Designing a minibinder against cysteine dioxygenase

An asparagine sits on an exposed strand of cysteine dioxygenase, with a valine two places before it and an isoleucine two places after. Its amide can both donate and accept hydrogen bonds, making it a polar spot in otherwise greasy surroundings. This strand and the nearby loops were the site for a helical minibinder of 79 residues.

The target sequence: METLINDLRIFTEQNFPVNKVTPYLRSLDLQKEQLEKYCYFNRDFYTRNLVHKEKGFELMVVCWSPGQKAPIHGHEGEKCWARIQKGSLQVCNYKEISSDPMNLDLVDRVLAKKGYLDGPADIHSVENISNDIAVSLHVYASPFDSCDIYDMETGVKNRIQLQYHSMFGKLC

The starting binder: SKKNREEFEENFEKLAKVMKKIYDVVMKKARAAGGLSEAGKKAKAMKTVARNLIYYPYMREKELREEFLEKFEKYLEEN

In silico complex, binder last:
Amino acid sequence: METLINDLRIFTEQNFPVNKVTPYLRSLDLQKEQLEKYCYFNRDFYTRNLVHKEKGFELMVVCWSPGQKAPIHGHEGEKCWARIQKGSLQVCNYKEISSDPMNLDLVDRVLAKKGYLDGPADIHSVENISNDIAVSLHVYASPFDSCDIYDMETGVKNRIQLQYHSMFGKLC
Amino acid sequence: SKKNREEFEENFEKLAKVMKKIYDVVMKKARAAGGLSEAGKKAKAMKTVARNLIYYPYMREKELREEFLEKFEKYLEEN
């Protein structure tokens, strides 16, 4: 993890240039042992497990038991990448056409498998539609503590305060 | 936790308004589809509400979520 963290510090100084960061993250070769201590699963919900946080970026591991979903949400205008490390995740990306009334167009739907890189993401949903666990690695080009969630069926947009399930390998 | 309890208390009515919209959509669809008793439709709508509470991190504590659902039933009666 130290090499990855140091490289992300270099990208911070460059303001996370998409044309350099995207190929770098796509080509990552992380070993299972490097992720293991951050992998916590919960029966009822997916987990956000903080690996490293500093002013310029945030690095997380997200763990998904079967059927778990992150609803449609935004990223506060920050550059965010998600790389599938284990299993598969259905990723849907949206474009906001209007806010009131809420109108989001589905831009892309993919069943993302190990090695797939989603990003830089704006408005998306992520769901483990498989019968196996999934793990994803997330890089935020700047930390944020809250985001909007979108419910297309009701037309409601609401704000949530984000929480970590674990930090630095230890449950919160 | 104390932080989650505070967020629950500060935001109950805001979240209840959101959950009522979800509840009402499920009830409307269930009535149009037919086949369930009135109690069965309400149970389906409450189950959907309970599932959506998981998207709010402070509602991931089971005790707070159960308390929300009890207060939400009263909220629905009173609007």

All structures and outcomes here were computed, so each gain or loss in binding is a prediction rather than a measurement.

In the starting model, the binder's first helix ran along the site. Its Asn4 hydrogen bonded to target Gln163, and Glu7 lay against target Gln161. Further along, Val18 and Lys21 covered target Val156, Ile22 met target Thr154, and Val25 touched target Glu153, which formed a salt bridge with binder Lys29.

From the second helix, Tyr55 rested on target Pro71. In the loop after it, Tyr56 lay across target Ile149 and Ile160 and hydrogen bonded to that strand asparagine, Asn158. Binder Pro57 sat against target Ile160 and Gln163, while Arg60 reached target Phe45 and the backbone of Tyr46.

A script chose the mutations, all in the binder. Each mutant was compared with its parent, the best design up to that point.

1. Tyr55 to Phe with Pro57 to Ser scored below the parent. Phenylalanine kept the contact with target Pro71 despite lacking the hydroxyl. Serine still touched target Gln163 and added a hydrogen bond to the backbone of Gln161, but it gave up proline's contact with Ile160. Losing a rigid, nonpolar ring may have cost more than the new bond repaid, though the two mutations were not tested separately.

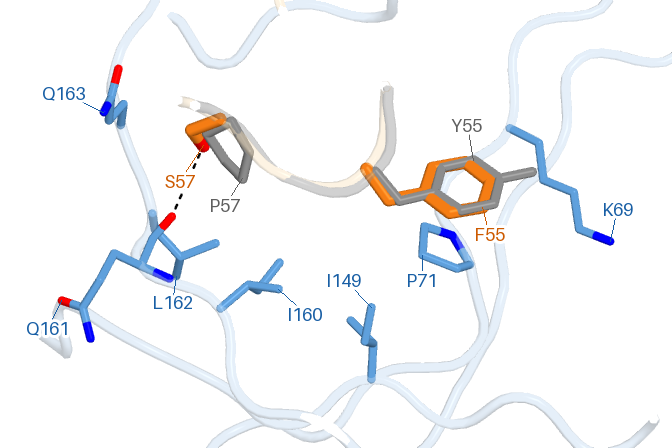
Pro57 to Ser and Tyr55 to Phe near target Pro71, Ile160, Gln161 and Gln163, with old side chains in gray, new ones in orange and target residues in blue. These views use one predicted model apiece and draw its polar contacts as dashes; the text follows the consensus of the predictions, so the two can differ.

2. Val25 to Ala with Tyr55 to Asn scored about level with the parent, which was retained. In the first helix, alanine touched target Thr154 where valine had touched Glu153. Asparagine still reached target Pro71, suggesting that this contact did not require an aromatic ring, although opposing effects of the two mutations could have cancelled.

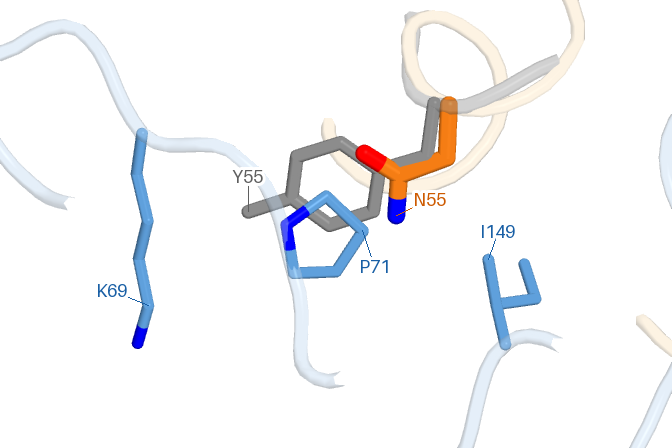
Tyr55 to Asn beside target Lys69, Pro71 and Ile149.

3. The mutant carrying Glu7 to Asp and Val25 to Ile underperformed in silico. Aspartate has glutamate's charge but is one carbon shorter, and it no longer held against target Gln161. The bulkier isoleucine traded target Glu153 for Thr154. Alanine had made the same trade in a neutral mutant, so lost reach at position 7 seemed the likelier cause.

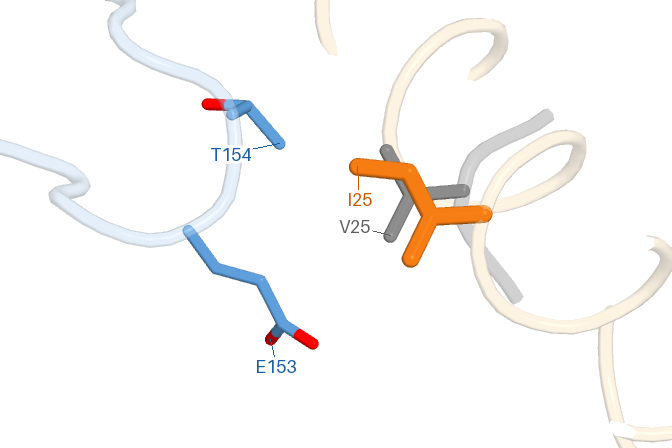
Val25 to Ile beside target Glu153 and Thr154.

4. Val25 to Glu and Pro57 to Ala together scored far below the parent. The mutant could not be placed reliably on the target, leaving only the old contacts as clues. Glutamate would have brought a negative charge close to target Glu153, and alanine removed the ring that had fitted against target Ile160 and Gln163. Charge repulsion, a looser loop or both could have been responsible.

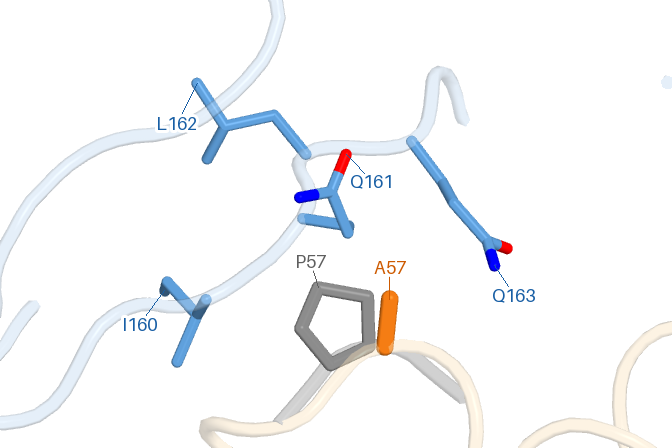
Pro57 to Ala with target Ile160, Gln161, Leu162 and Gln163.

5. With Asn4 to Leu and Glu7 to Asp, the design underperformed by a wide margin in silico. No dependable binding arrangement emerged. Leucine's side chain could not have replaced the hydrogen bond to target Gln163, and aspartate had already failed to hold target Gln161 in mutant 3. Together they may have freed the start of the first helix.

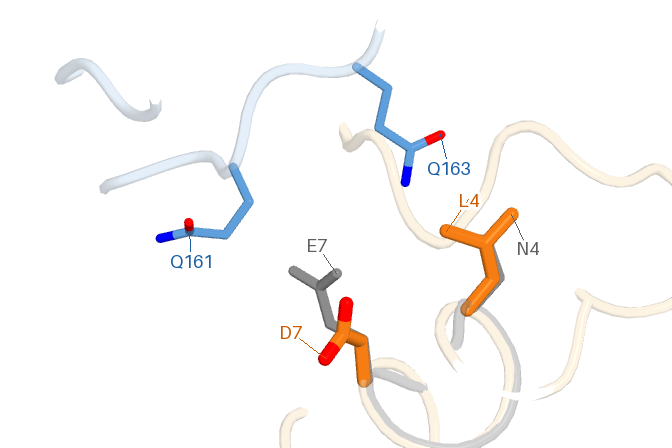
Glu7 to Asp and Asn4 to Leu, overlaid on the parent's pose, near target Gln161 and Gln163.

6. Glu7 to Asn with Lys29 to Met scored far below the parent. Its position on the target was uncertain. Methionine is about as long as lysine but uncharged, so it could not have kept the salt bridge to target Glu153, while asparagine shortened the side chain that had met target Gln161. Disturbing both ends of the helix at once was a plausible explanation.

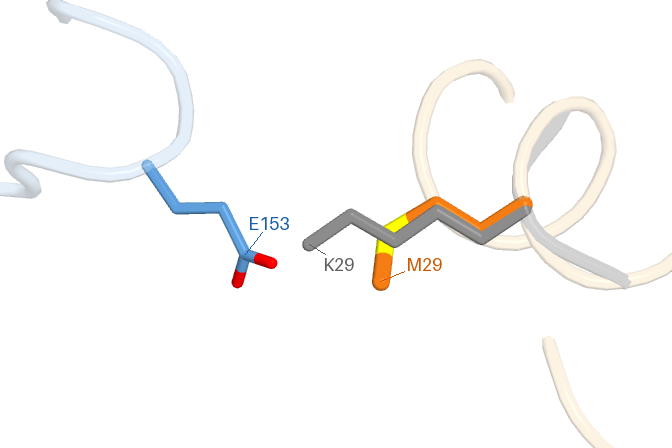
Lys29 to Met, overlaid on the parent's pose, beside target Glu153.

7. Ile54 to Val with Tyr55 to Asn scored above the parent, and both mutations were carried forward. At the end of the second helix, isoleucine had only grazed target Asp44 and Phe45, whereas the smaller valine settled against the Phe45 ring. Asparagine kept the contact with target Pro71. Its earlier appearance in a neutral mutant hinted that valine helped, but neither mutation was tried alone.

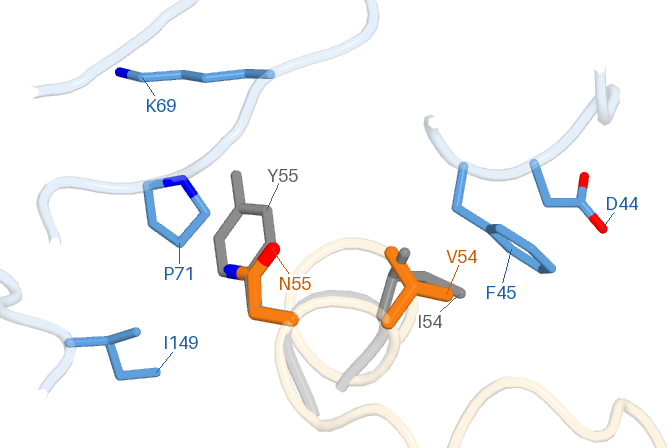
Tyr55 to Asn and Ile54 to Val near target Asp44, Phe45, Pro71 and Ile149.

8. The mutant with Val18 to Gln and Ile22 to Tyr outperformed the parent in silico and took its place. These first-helix positions had offered only nonpolar contact, with target Val156 and Thr154 respectively. Gln18 now lay against target Asn158, made a backbone hydrogen bond with it, and also bonded to the backbone of target Arg159. Tyr22 spread over target Asp151, Thr154, Val156 and Asn158, hydrogen bonding to the last.

The binder shifted as well. Its Lys21 gained hydrogen bonds to target Asn158 and the Lys157 backbone, and its Glu7 bonded to target Gln163. In exchange, Lys21 left target Thr154, Val54 left target Phase45, and Lys29 lost its salt bridge. The new polar network along the strand apparently outweighed those losses.

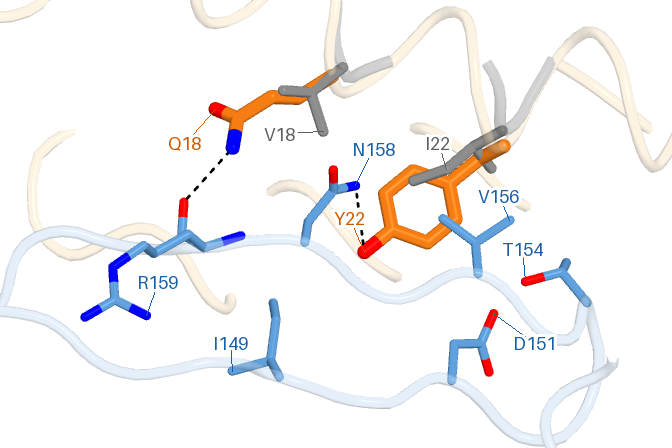
Ile22 to Tyr and Val18 to Gln, with the old binder overlaid on the new pose, near target Asp151, Thr154, Val156, Asn158 and Arg159.

9. Changing Gln18 to Gly and Lys21 to Glu gave a mutant that scored far below the parent. It had no trustworthy docked structure. Both original residues had bonded to target Asn158 and the neighbouring backbone. Glycine has no side chain and tends to destabilize helices, while glutamate cannot donate hydrogen bonds as lysine does, so the pair probably dismantled much of that network.

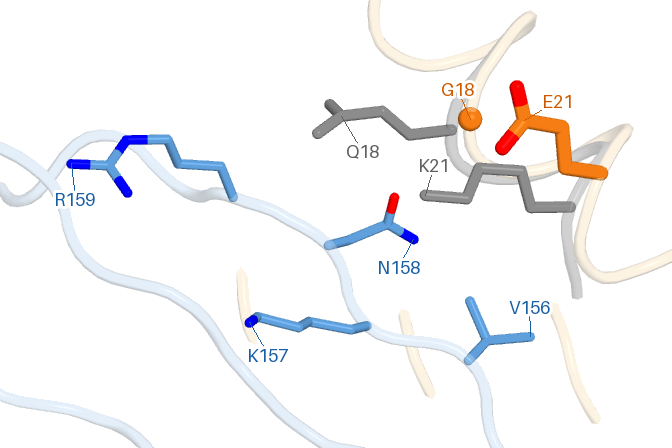
Lys21 to Glu and Gln18 to Gly, overlaid on the parent's pose, along target Val156 through Arg159.

10. Glu7 to Asn with Tyr22 to Phe underperformed in silico. Asparagine preserved the hydrogen bond to target Gln163. Phenylalanine still covered target Asp151, Thr154 and Val156 but, lacking the hydroxyl, lost its hold on Asn158. Binder Gln18 also lost its backbone bond with that residue, Lys21 stopped resting on it, and binder Asn52 lost a hydrogen bond to target Asp151. The contacts pointed toward the missing hydroxyl, without excluding a cost at position 7.

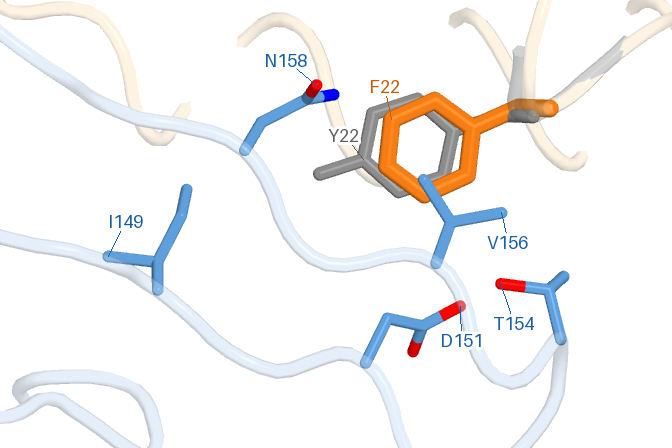
Tyr22 to Phe among target Ile149, Asp151, Thr154, Val156 and Asn158.

11. Asn4 to Ser, paired with Gln18 to Val, scored far below the parent. By this stage Asn4 only brushed target Gln163, so serine's lack of contact looked like a small loss. Valine still touched target Asn158, but the hydrogen bonds to it and to Arg159 were gone. Binder Lys21 also lost its bond to the target Lys157 backbone and its packing against Asn158, and Val25 came off target Val156. Glutamine seemed to help position its neighbours.

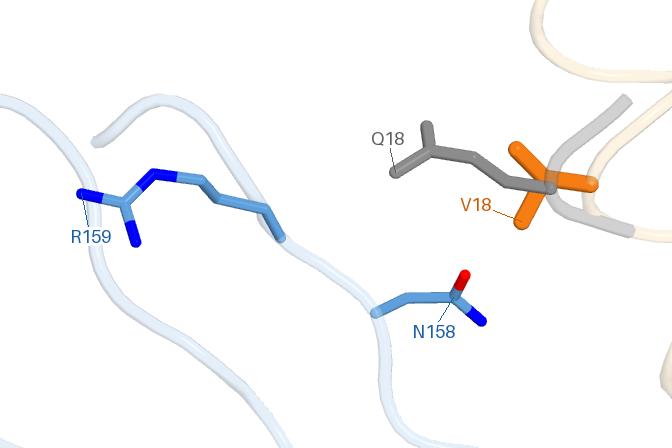
Gln18 to Val beside target Asn158 and Arg159.

12. Asn11 to Glu with Gln18 to Thr underperformed heavily in silico. Position 11, in the first helix, made no lasting contact in either form. Threonine behaved much like valine, touching target Asn158 without glutamine's hydrogen bonds. Lys21 suffered the same losses as before, and binder Arg60 released the backbone of target Tyr46. Polarity alone therefore seemed insufficient at position 18, where a short, branched side chain probably lacked the reach.

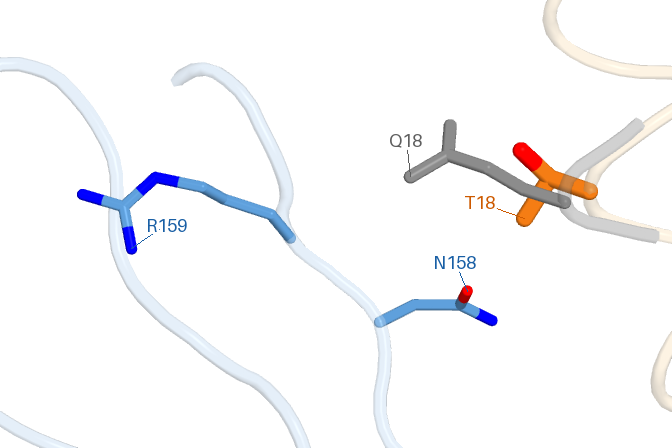
Gln18 to Thr beside target Asn158 and Arg159.

13. The combination of Lys29 to Ala and Arg51 to His scored far below the parent. The modelled complex was too uncertain to interpret. In the parent, Lys29 had bonded to the backbone of target Glu153, and Arg51 had reached from the second helix to form salt bridges with target Asp151 and Glu153. Alanine and the mostly neutral histidine likely left this acidic patch without a positive partner.

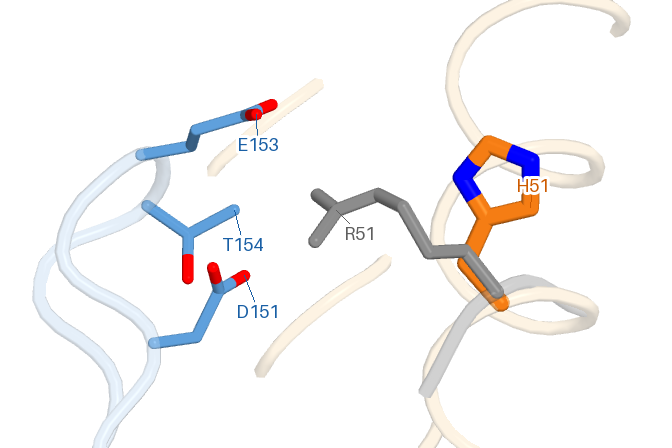
Arg51 to His, overlaid on the parent's pose, near target Asp151, Glu153 and Thr154.

14. With Lys29 to Thr and Tyr58 to Asp, the mutant underperformed sharply in silico. The binder adopted a different pose, in which neither new residue kept hold of the target. Lysine's bond to the target Glu153 backbone was lost, along with the loop tyrosine's marginal contact with target Gln163. Those modest contacts did not fully explain so large a drop, and the shift toward negative charge may have contributed.

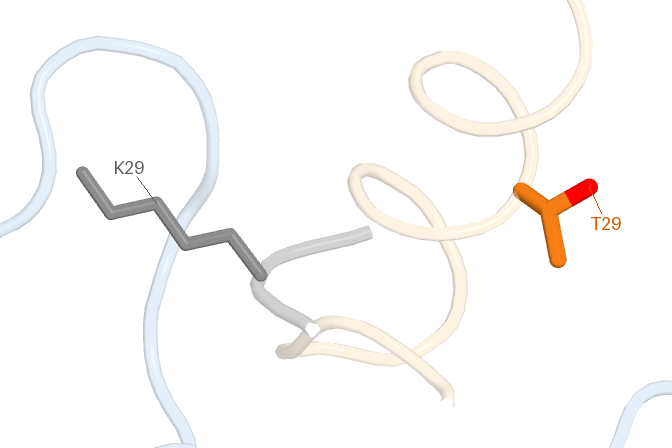
Lys29 to Thr, with the old binder overlaid on the new pose and no target residue near enough to draw.

15. Phe8 to Tyr with Tyr56 to Phe scored above the parent, and both mutations were kept. Position 8, in the first helix, had no stable target contact before or after. In the loop, Tyr56 had by now been touching only target Ile160, whereas phenylalanine reached Ile149 and Asn158 too. A wholly nonpolar ring plausibly suited the isoleucines better, though an indirect benefit from Tyr8 remained possible.

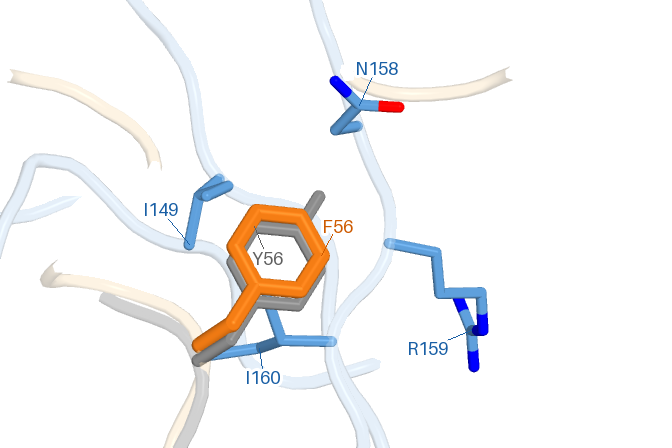
Tyr56 to Phe among target Ile149, Asn158, Arg159 and Ile160.

16. Asn55 to Asp with Arg60 to Met scored far below the parent. Aspartate lost the contact with target Pro71, and methionine reproduced neither arginine's contact with target Phe45 nor its hydrogen bond to the Tyr46 backbone. The binder shifted, breaking Glu7's bond to target Gln163 and Lys21's packing against target Asn158. Adding a negative charge while removing a hydrogen bond donor may have detached this side of the interface.

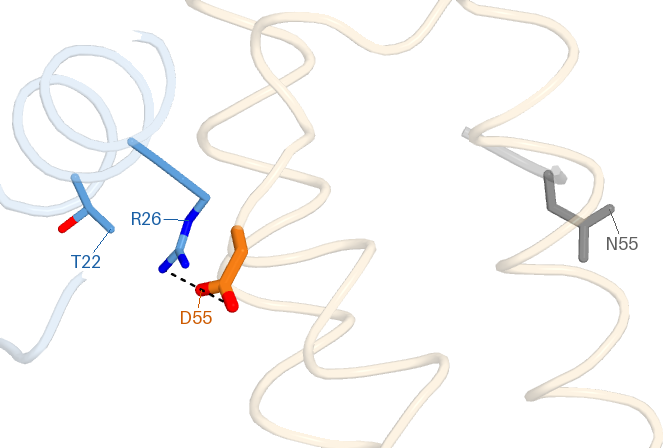
Asn55 to Asp, with the old binder overlaid on the new pose, near target Thr22 and Arg26.

The best design overall was mutant 15, which scored far above the starting binder and had a confidently predicted interface. It carried Phe8 to Tyr, Val18 to Gln, Ile22 to Tyr, Ile54 to Val, Tyr55 to Asn and Tyr56 to Phe.

Its sequence: SKKNREEYEENFEKLAKQMKKYYDVVMKKARAAGGLSEAGKKAKAMKTVARNLVNFPYMREKELREEFLEKFEKYLEEN

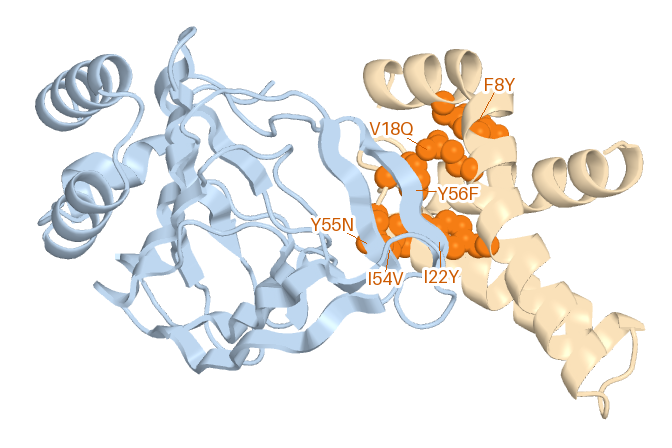
The whole final complex, with the target in pale blue, the binder in pale orange and side chains that differ from the start as orange spheres.

The predictions favored a binder that surrounded target Asn158 and the adjacent backbone with hydrogen bonding partners: a long amide at position 18, lysine at 21 and a hydroxyl-bearing ring at 22. Beside that network, they favored nonpolar rings, with binder Phe56 over target Ile149 and Ile160, and Pro57 against Ile160. The target's acidic Asp151 and Glu153 were best met by binder Arg51 and Lys29, supported by Asn52. At the edges, binder Glu7 bonded to target Gln163, a neutral residue at 55 rested on target Pro71, and Arg60 held target Phe45 and the Tyr46 backbone.

Because mutations came in pairs, what to avoid at each position is an inference. The predictions disfavored short side chains at binder position 18, losing the hydroxyl at 22, shortening Glu7 and replacing Pro57. They also went strongly against every mutant that removed a positive charge from 21, 29, 51 or 60, or put an acid at 25, 55 or 58.